The target was a uracil-DNA glycosylase-like domain-containing protein from Bacteroidota.

Target sequence: MNRITLKPFVRENLDILFVGLNPAVISNQKGHYFSVKQSFWNQLYKSGLILKEVDKEYADECIFGDTVFNINQRNFGITDLVTNIANSNSTEVTPTINDCIQLERTILEYKPKVAIILHSKVLKIFIHKHLGLKKKYFSNCGNMGQLLRNSDTTFFNIAFPHGNAIPDAAKIERYKEVKEFILK

Starting nanobody, numbered sequentially along the chain: EVQLVESGGGVVQPGGSLRLSCAASGFTFSKDAMYWYRQAAGIERELIAYIFPGGLTNYVDSVKGRFTISRDNSENTMYLQMNSLRAEDTGLYYCARREDLRGANPRKPSAMDHWGQGTLVTVSS

The predicted pose of the binder on its target:
Amino acid sequence: MNRITLKPFVRENLDILFVGLNPAVISNQKGHYFSVKQSFWNQLYKSGLILKEVDKEYADECIFGDTVFNINQRNFGITDLVTNIANSNSTEVTPTINDCIQLERTILEYKPKVAIILHSKVLKIFIHKHLGLKKKYFSNCGNMGQLLRNSDTTFFNIAFPHGNAIPDAAKIERYKEVKEFILK
Amino acid sequence: EVQLVESGGGVVQPGGSLRLSCAASGFTFSKDAMYWYRQAAGIERELIAYIFPGGLTNYVDSVKGRFTISRDNSENTMYLQMNSLRAEDTGLYYCARREDLRGANPRKPSAMDHWGQGTLVTVSS
């Protein structure tokens, strides 16, 4: 098995950590997060989380590898629940217990202010099953509160940028709620 | 082996112009952000401008409007056009490259993985 070329943008003092399911095949081949479709970047721009329109081909370097185009130079990062498998079909991605343990450790270690869950399978497997929560959260539900003991990280769920029935406007509104949260 | 070679430095009068070049080799130039730093005598290197692979640029306030960064991916070369030069622009000018974007703030020299040897710019009458 060949090494995945997408490296997480994870570090201290993140205001937002975006959490996807796994790298898509074409994004992994290009070496850039969200490099296939413009929708994610457009949603961040229209929400005001980022201050400029950015081209999908290299946007992750501008937005996750730097802060200059982010609202108030806030610090954004990204990782996936499954970091070792590139696959564009989420039904073929089966997260393991170790994947969930590693994601939880990452959040506890780096302590982002907000963690945004971008995929319904991450919501199901990491949030509901791994964390064992009684409450069930629905897709694009927004603020889920603080879900980890000994952590101040606030979790949000925002629907994946494309490929579902949830309108762009509804996703943008959830990003505006995150913006208001991190700026307070 | 990554190599960054600066050129185009020299002596100019205040108000003059210079164009610096950074020739790059040993990596895929078109996929990397590239950085200009400068260092005056007795002072830590400071970031002055940088350019992302897609062409977006950023400048520190002291050079904004006077300096223009650009790149030519077909020639693996980054440029810095410096206009309206002032005495305080005197120093060694370095190009730099960042390999790992997960690391420290790019405004700090410690974030850079590779450096050129520098080209001297002297602004004096």

Every structure and effect reported here was computed, not measured.

Round 1 tested F52K/L56T in the binder's CDR2. F52 lay against target E61, C62, D66 and F69, and L56 also met F69. Under F52K/L56T, predicted affinity went down, and the starting design was retained. The variant could not be placed reliably. Losing hydrophobic cover over target F69 may explain this, although neither substitution was isolated.

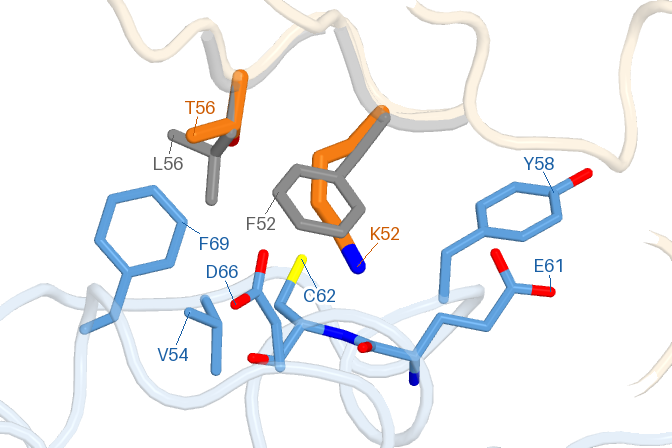
F52K/L56T overlaid on the earlier pose near target E61, C62, D66 and F69, with old side chains gray, new ones orange and target residues blue. Only one of the repeated predictions is pictured each time, with dashes for its possible hydrogen bonds; some don't hold up in repeat predictions, and the text doesn't count them.

Round 2 tested N58Y/R102Y. Binder N58, in CDR2, touched target V68, while R102, in CDR3, touched target K7 and P8. With both introduced, predicted affinity rose, giving a new running best. The tyrosines kept those partners, and Y102 added target F9. Binder Y50 also gained target V68, while F52 lost target E61. Aromatic packing or removal of a positive charge beside K7 may have helped, but the two substitutions could not be separated.

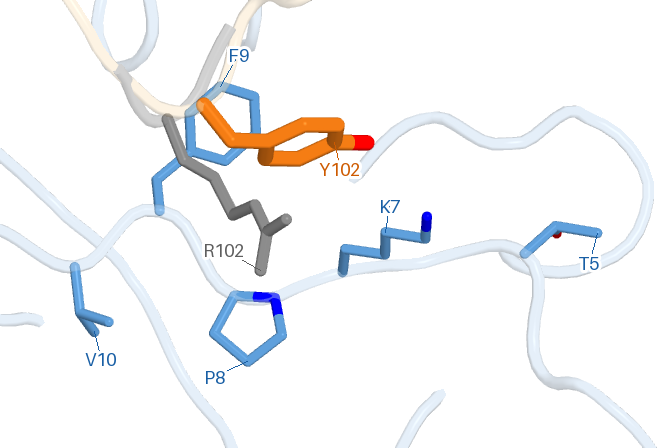
R102Y beside target K7, P8 and F9.

Round 3 tested L101P in CDR3, where leucine rested on target F9 and E61. After L101P, computed affinity was lower, and leucine stayed. No dependable pose emerged. Proline restricts the backbone, which may have disfavored the loop's binding shape in this sequence.

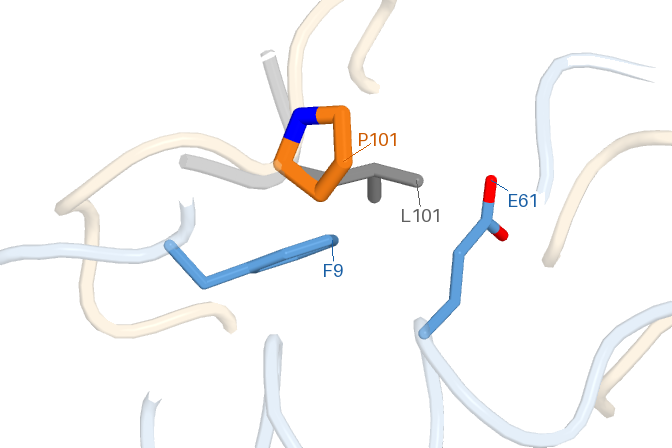
L101P beside target F9 and E61.

Round 4 tested E99K at a CDR3 position without consistent target contact. Introducing it gave tighter predicted binding, and it was kept. K99 also lacked a steady partner, so contacts did not explain the gain. The charge reversal might have suited the acidic patch around target E61 and D66.

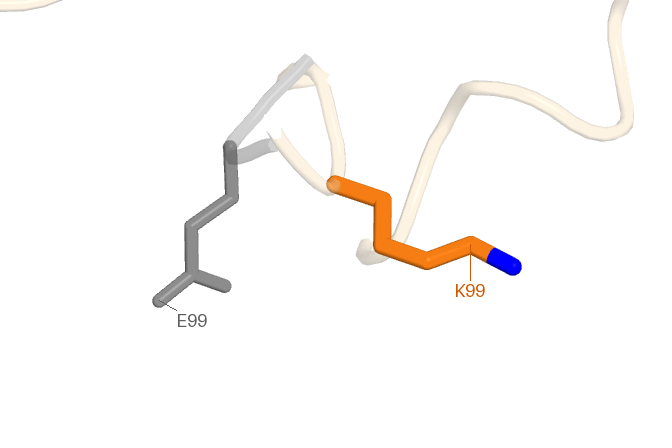
E99K, with no target residue close enough to draw.

Round 5 returned to L101P, now alongside K99, with the leucine touching only target E61. This time it improved predicted affinity and was carried forward. P101 met both target F9 and E61. Only E99K distinguished this variant from that of round 3, suggesting that proline's value depended on its neighbor in the loop.

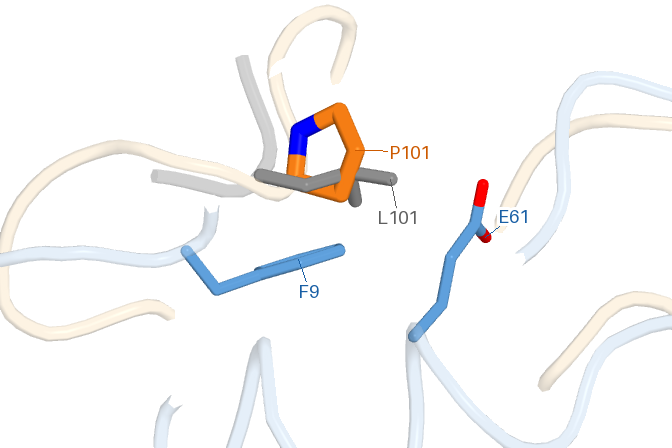
L101P near target F9 and E61.

Round 6 tested F52L/G54I in CDR2. F52 contacted target C62, D66 and F69, while G54 grazed target Y58. The variant was predicted to engage the target far less strongly than the running best did, and was dropped. Its placement was uncertain. Loss of the aromatic ring, crowding by the branched isoleucine, or both could have been responsible.

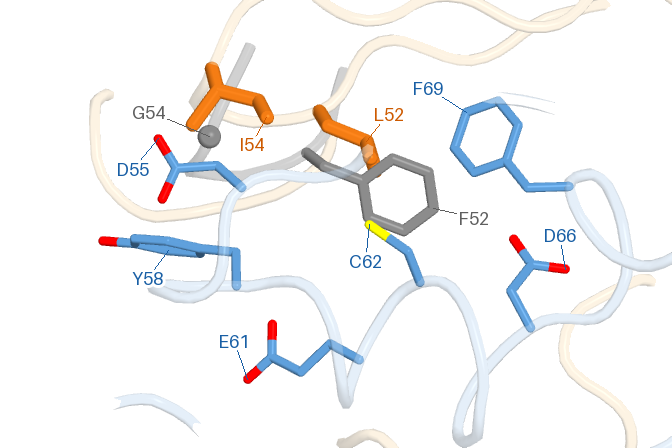
F52L/G54I among target Y58, C62, D66 and F69.

Round 7 tested P53E in CDR2, where proline sat against target Y58. Under P53E, modelled affinity declined, so proline was retained. Glutamate still reached that tyrosine but lay close to target E61, and binder L56 lost target V54. Repulsion between the acids, or loss of proline's rigidity, plausibly contributed.

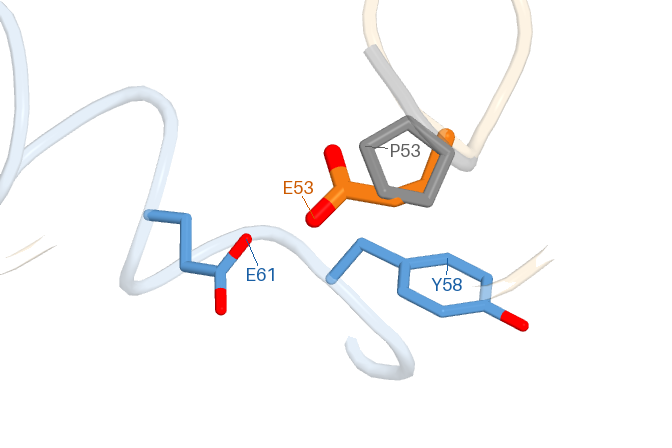
P53E beside target Y58 and E61.

Round 8 tested Y58L, replacing the binder tyrosine that leaned on target V68. With leucine introduced, predicted affinity fell sharply, and tyrosine stayed. No reliable binding arrangement was found. Hydrophobicity alone seemed insufficient here, and because the original asparagine had supported a pose, leucine's shape may have fitted poorly.

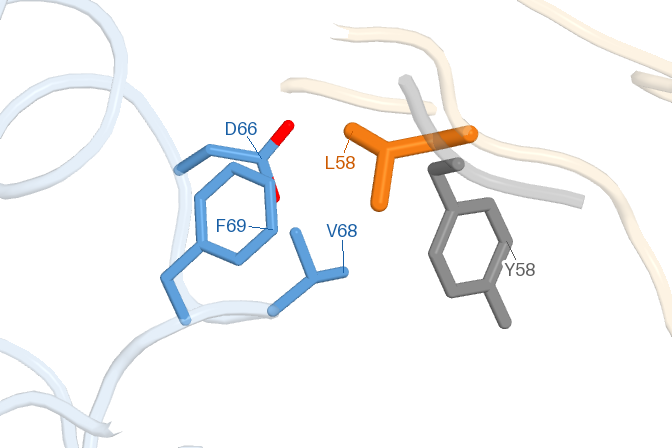
Binder Y58L near target D66, V68 and F69.

Round 9 tested L56Y/R98H. L56 contacted target V54 and F69, and R98, in CDR3, hydrogen-bonded to the backbone of target G65. After L56Y/R98H, expected affinity was much lower, and both were discarded. The pose was too uncertain to assign contacts. Tyrosine may have been too bulky, or histidine too short to reach G65.

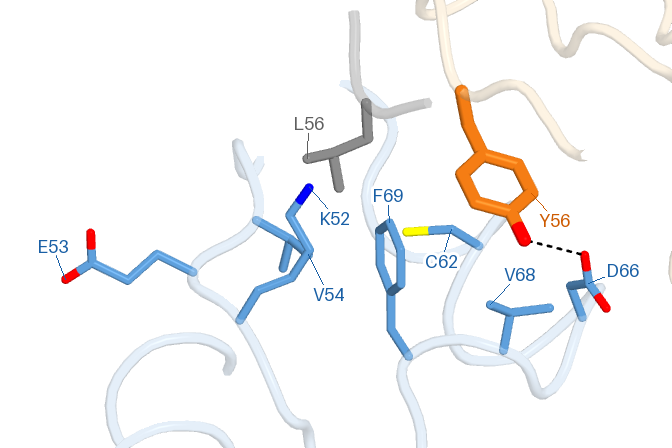
L56Y near target V54, C62 and F69.

Round 10 tested G54L at the glycine that skimmed target Y58. Introducing it gave roughly steady predicted binding, and the running best was unchanged. Leucine reached target D55, E57 and Y58, while binder L56 lost target V54, perhaps offsetting the gain. This tolerance cast suspicion on F52L in round 6, although isoleucine need not behave like leucine.

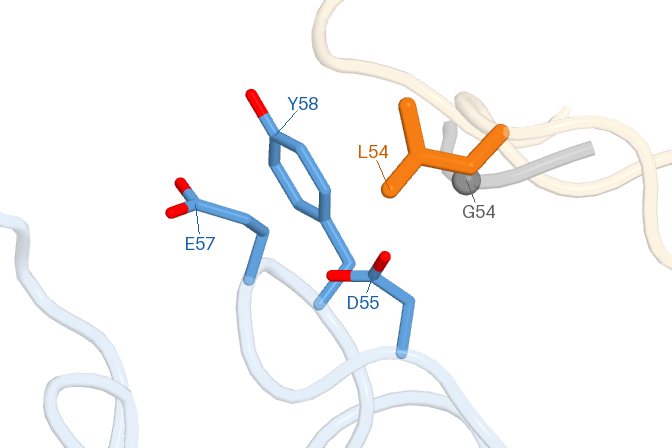
G54L beside target D55, E57 and Y58.

Round 11 tested D32Y in CDR1, where aspartate had no lasting target contact. The substitution improved computed affinity and was adopted. Y32 had no stable partner either, but binder F52 regained target E61, and binder R107 lost a hydrogen bond to target T67. The benefit was presumably indirect, possibly from shedding negative charge, as with E99K.

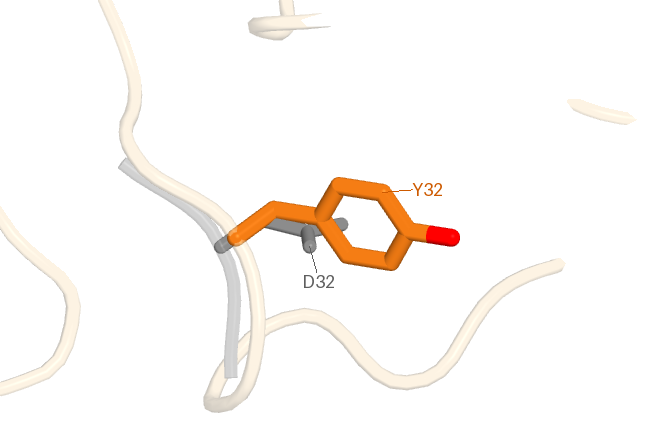
D32Y, with no target residue within drawing distance.

Round 12 tested Y102E, replacing the ring that lay on target K7 and F9. The variant was predicted to bind far less strongly than the running best did, and was set aside. E102 held no persistent contact, despite a charge complementary to K7. This site apparently valued packing surface over a potential ion pair.

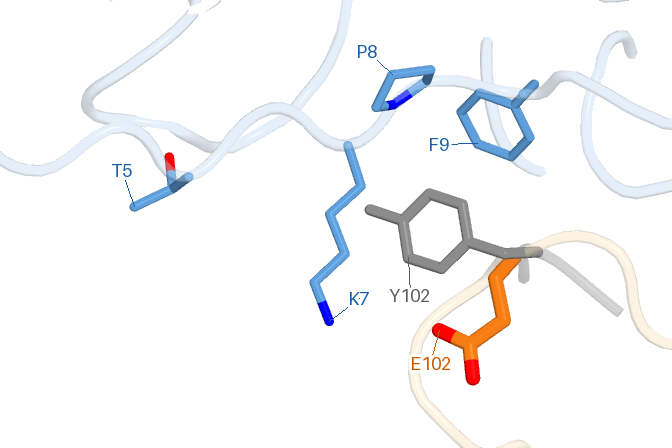
Y102E near target K7, P8 and F9.

Round 13 tested Y50R/R107M. Y50, in CDR2, lay against target D66 and hydrogen-bonded to it, while R107, in CDR3, formed a salt bridge with D66 and touched target V68. Under Y50R/R107M, predicted affinity dropped steeply, and neither was kept. R50 took over the salt bridge and the V68 contact, whereas M107 only brushed target T67 and Q73. Binder Y35, Y58 and D100 gained contacts with target D66, F69 and K7, respectively, and F52 lost target E61. The relocated bridge and added contacts seemingly could not replace the original arrangement.

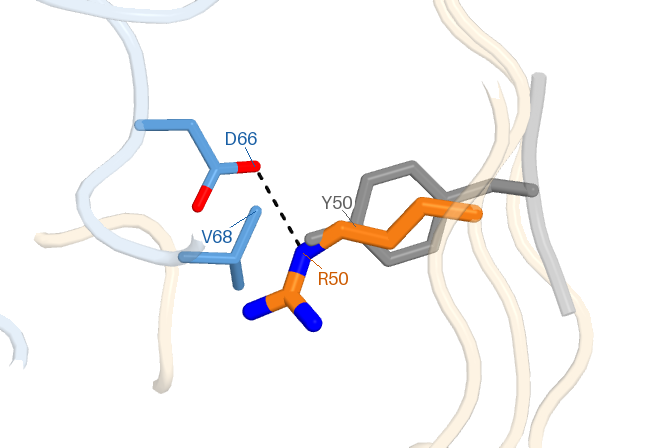
Y50R beside target D66 and V68.

Round 14 tested P53W, with the proline now contacting target Y58 and E61. With tryptophan introduced, modelled affinity fell greatly, and proline remained. W53 met target H32, E57 and Y58 but not E61, and binder L56 gained target Y58. Together with P53E, this suggested that a compact, rigid residue mattered more than extra contact area.

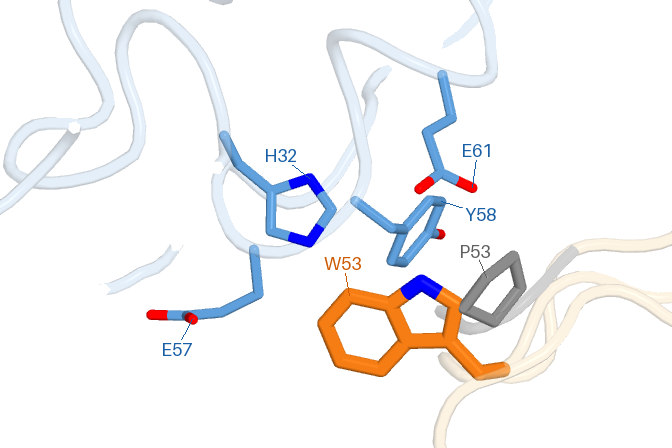
P53W among target H32, E57, Y58 and E61.

Round 15 tested R107I, replacing the arginine that paired with target D66 and rested on V68. After R107I, predicted affinity was far lower, so arginine was retained. Isoleucine found no steady partner, and binder F52 lost target E61. Loss of the salt bridge was the likely cause, and removing R107 may likewise have contributed in round 13.

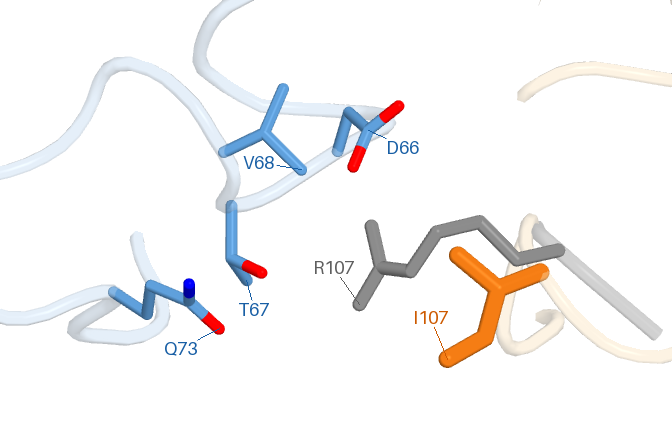
R107I near target D66, T67, V68 and Q73.

Round 16 tested L56T/Y102F. L56 touched target V54 and F69, and Y102 touched target K7 and F9. Introducing the pair gave looser predicted binding, and it was rejected. F102 preserved the ring's contacts, while T56 kept F69 but exchanged V54 for target K52 and C62. This hinted at the smaller, more polar threonine, though a role for the tyrosine hydroxyl was not excluded.

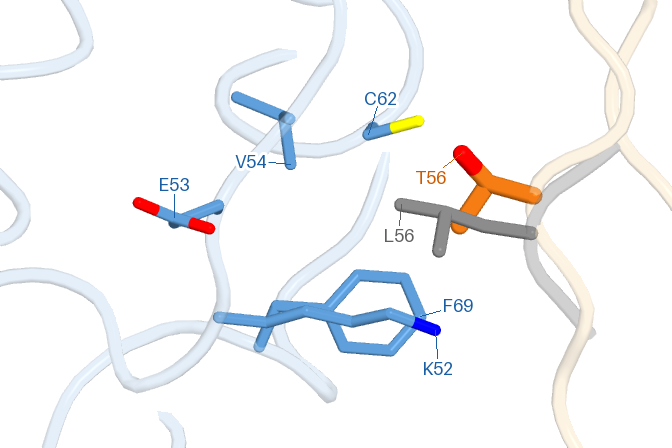
L56T among target K52, V54, C62 and F69.

Round 17 tested T57A in CDR2, where threonine made only glancing contact with target F69. The substitution left predicted affinity about as it was and was not adopted. Alanine touched F69 just as lightly, suggesting that this side chain contributed little.

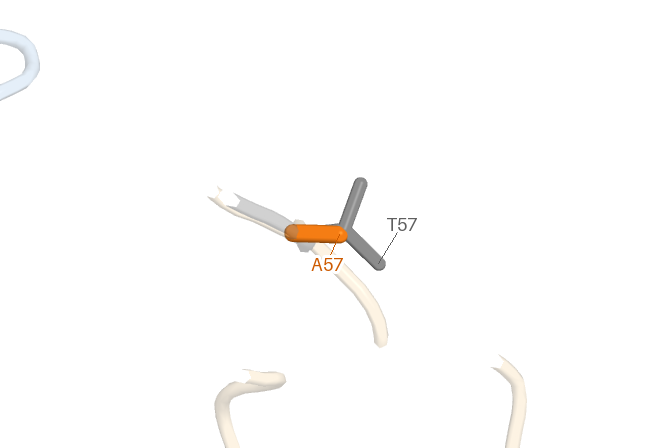
T57A, shown without target residues.

The best design overall carried D32Y/N58Y/E99K/L101P/R102Y. It had a confidently modelled interface and was predicted to bind far better than the starting nanobody.

Final sequence: EVQLVESGGGVVQPGGSLRLSCAASGFTFSKYAMYWYRQAAGIERELIAYIFPGGLTYYVDSVKGRFTISRDNSENTMYLQMNSLRAEDTGLYYCARRKDPYGANPRKPSAMDHWGQGTLVTVSS

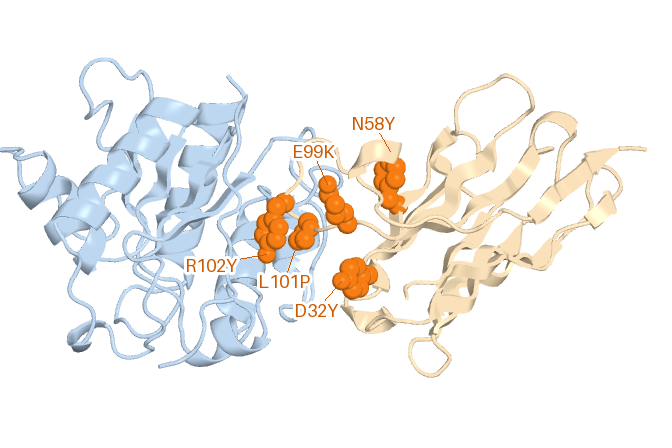
The final complex, with the target pale blue, the binder pale orange and side chains differing from the start as orange spheres.

The predictions favored a binder that combined polar recognition of target G65 and D66 with packing on the surrounding surface. Binder R107 supplied a salt bridge to D66, Y50 a hydrogen bond and P106 packing, while R98 reached the G65 backbone. In CDR2, the preferred residues were aromatic F52 over target E61, C62, D66 and F69, compact P53 against target Y58 and E61, aliphatic L56 on target V54 and F69, and aromatic Y58 on target V68. In CDR3, a ring at 102 suited target K7 and F9, and P101 suited target F9 and E61 once K99 was present. Replacing the acids at binder positions 32 and 99 also helped without steady contact, whereas 54 tolerated leucine and 57 alanine. The predictions disfavored glutamate at binder positions 53 and 102, tryptophan at 53, leucine at 58 and a hydrophobic replacement for R107, as well as every paired substitution that altered F52, L56 or R98.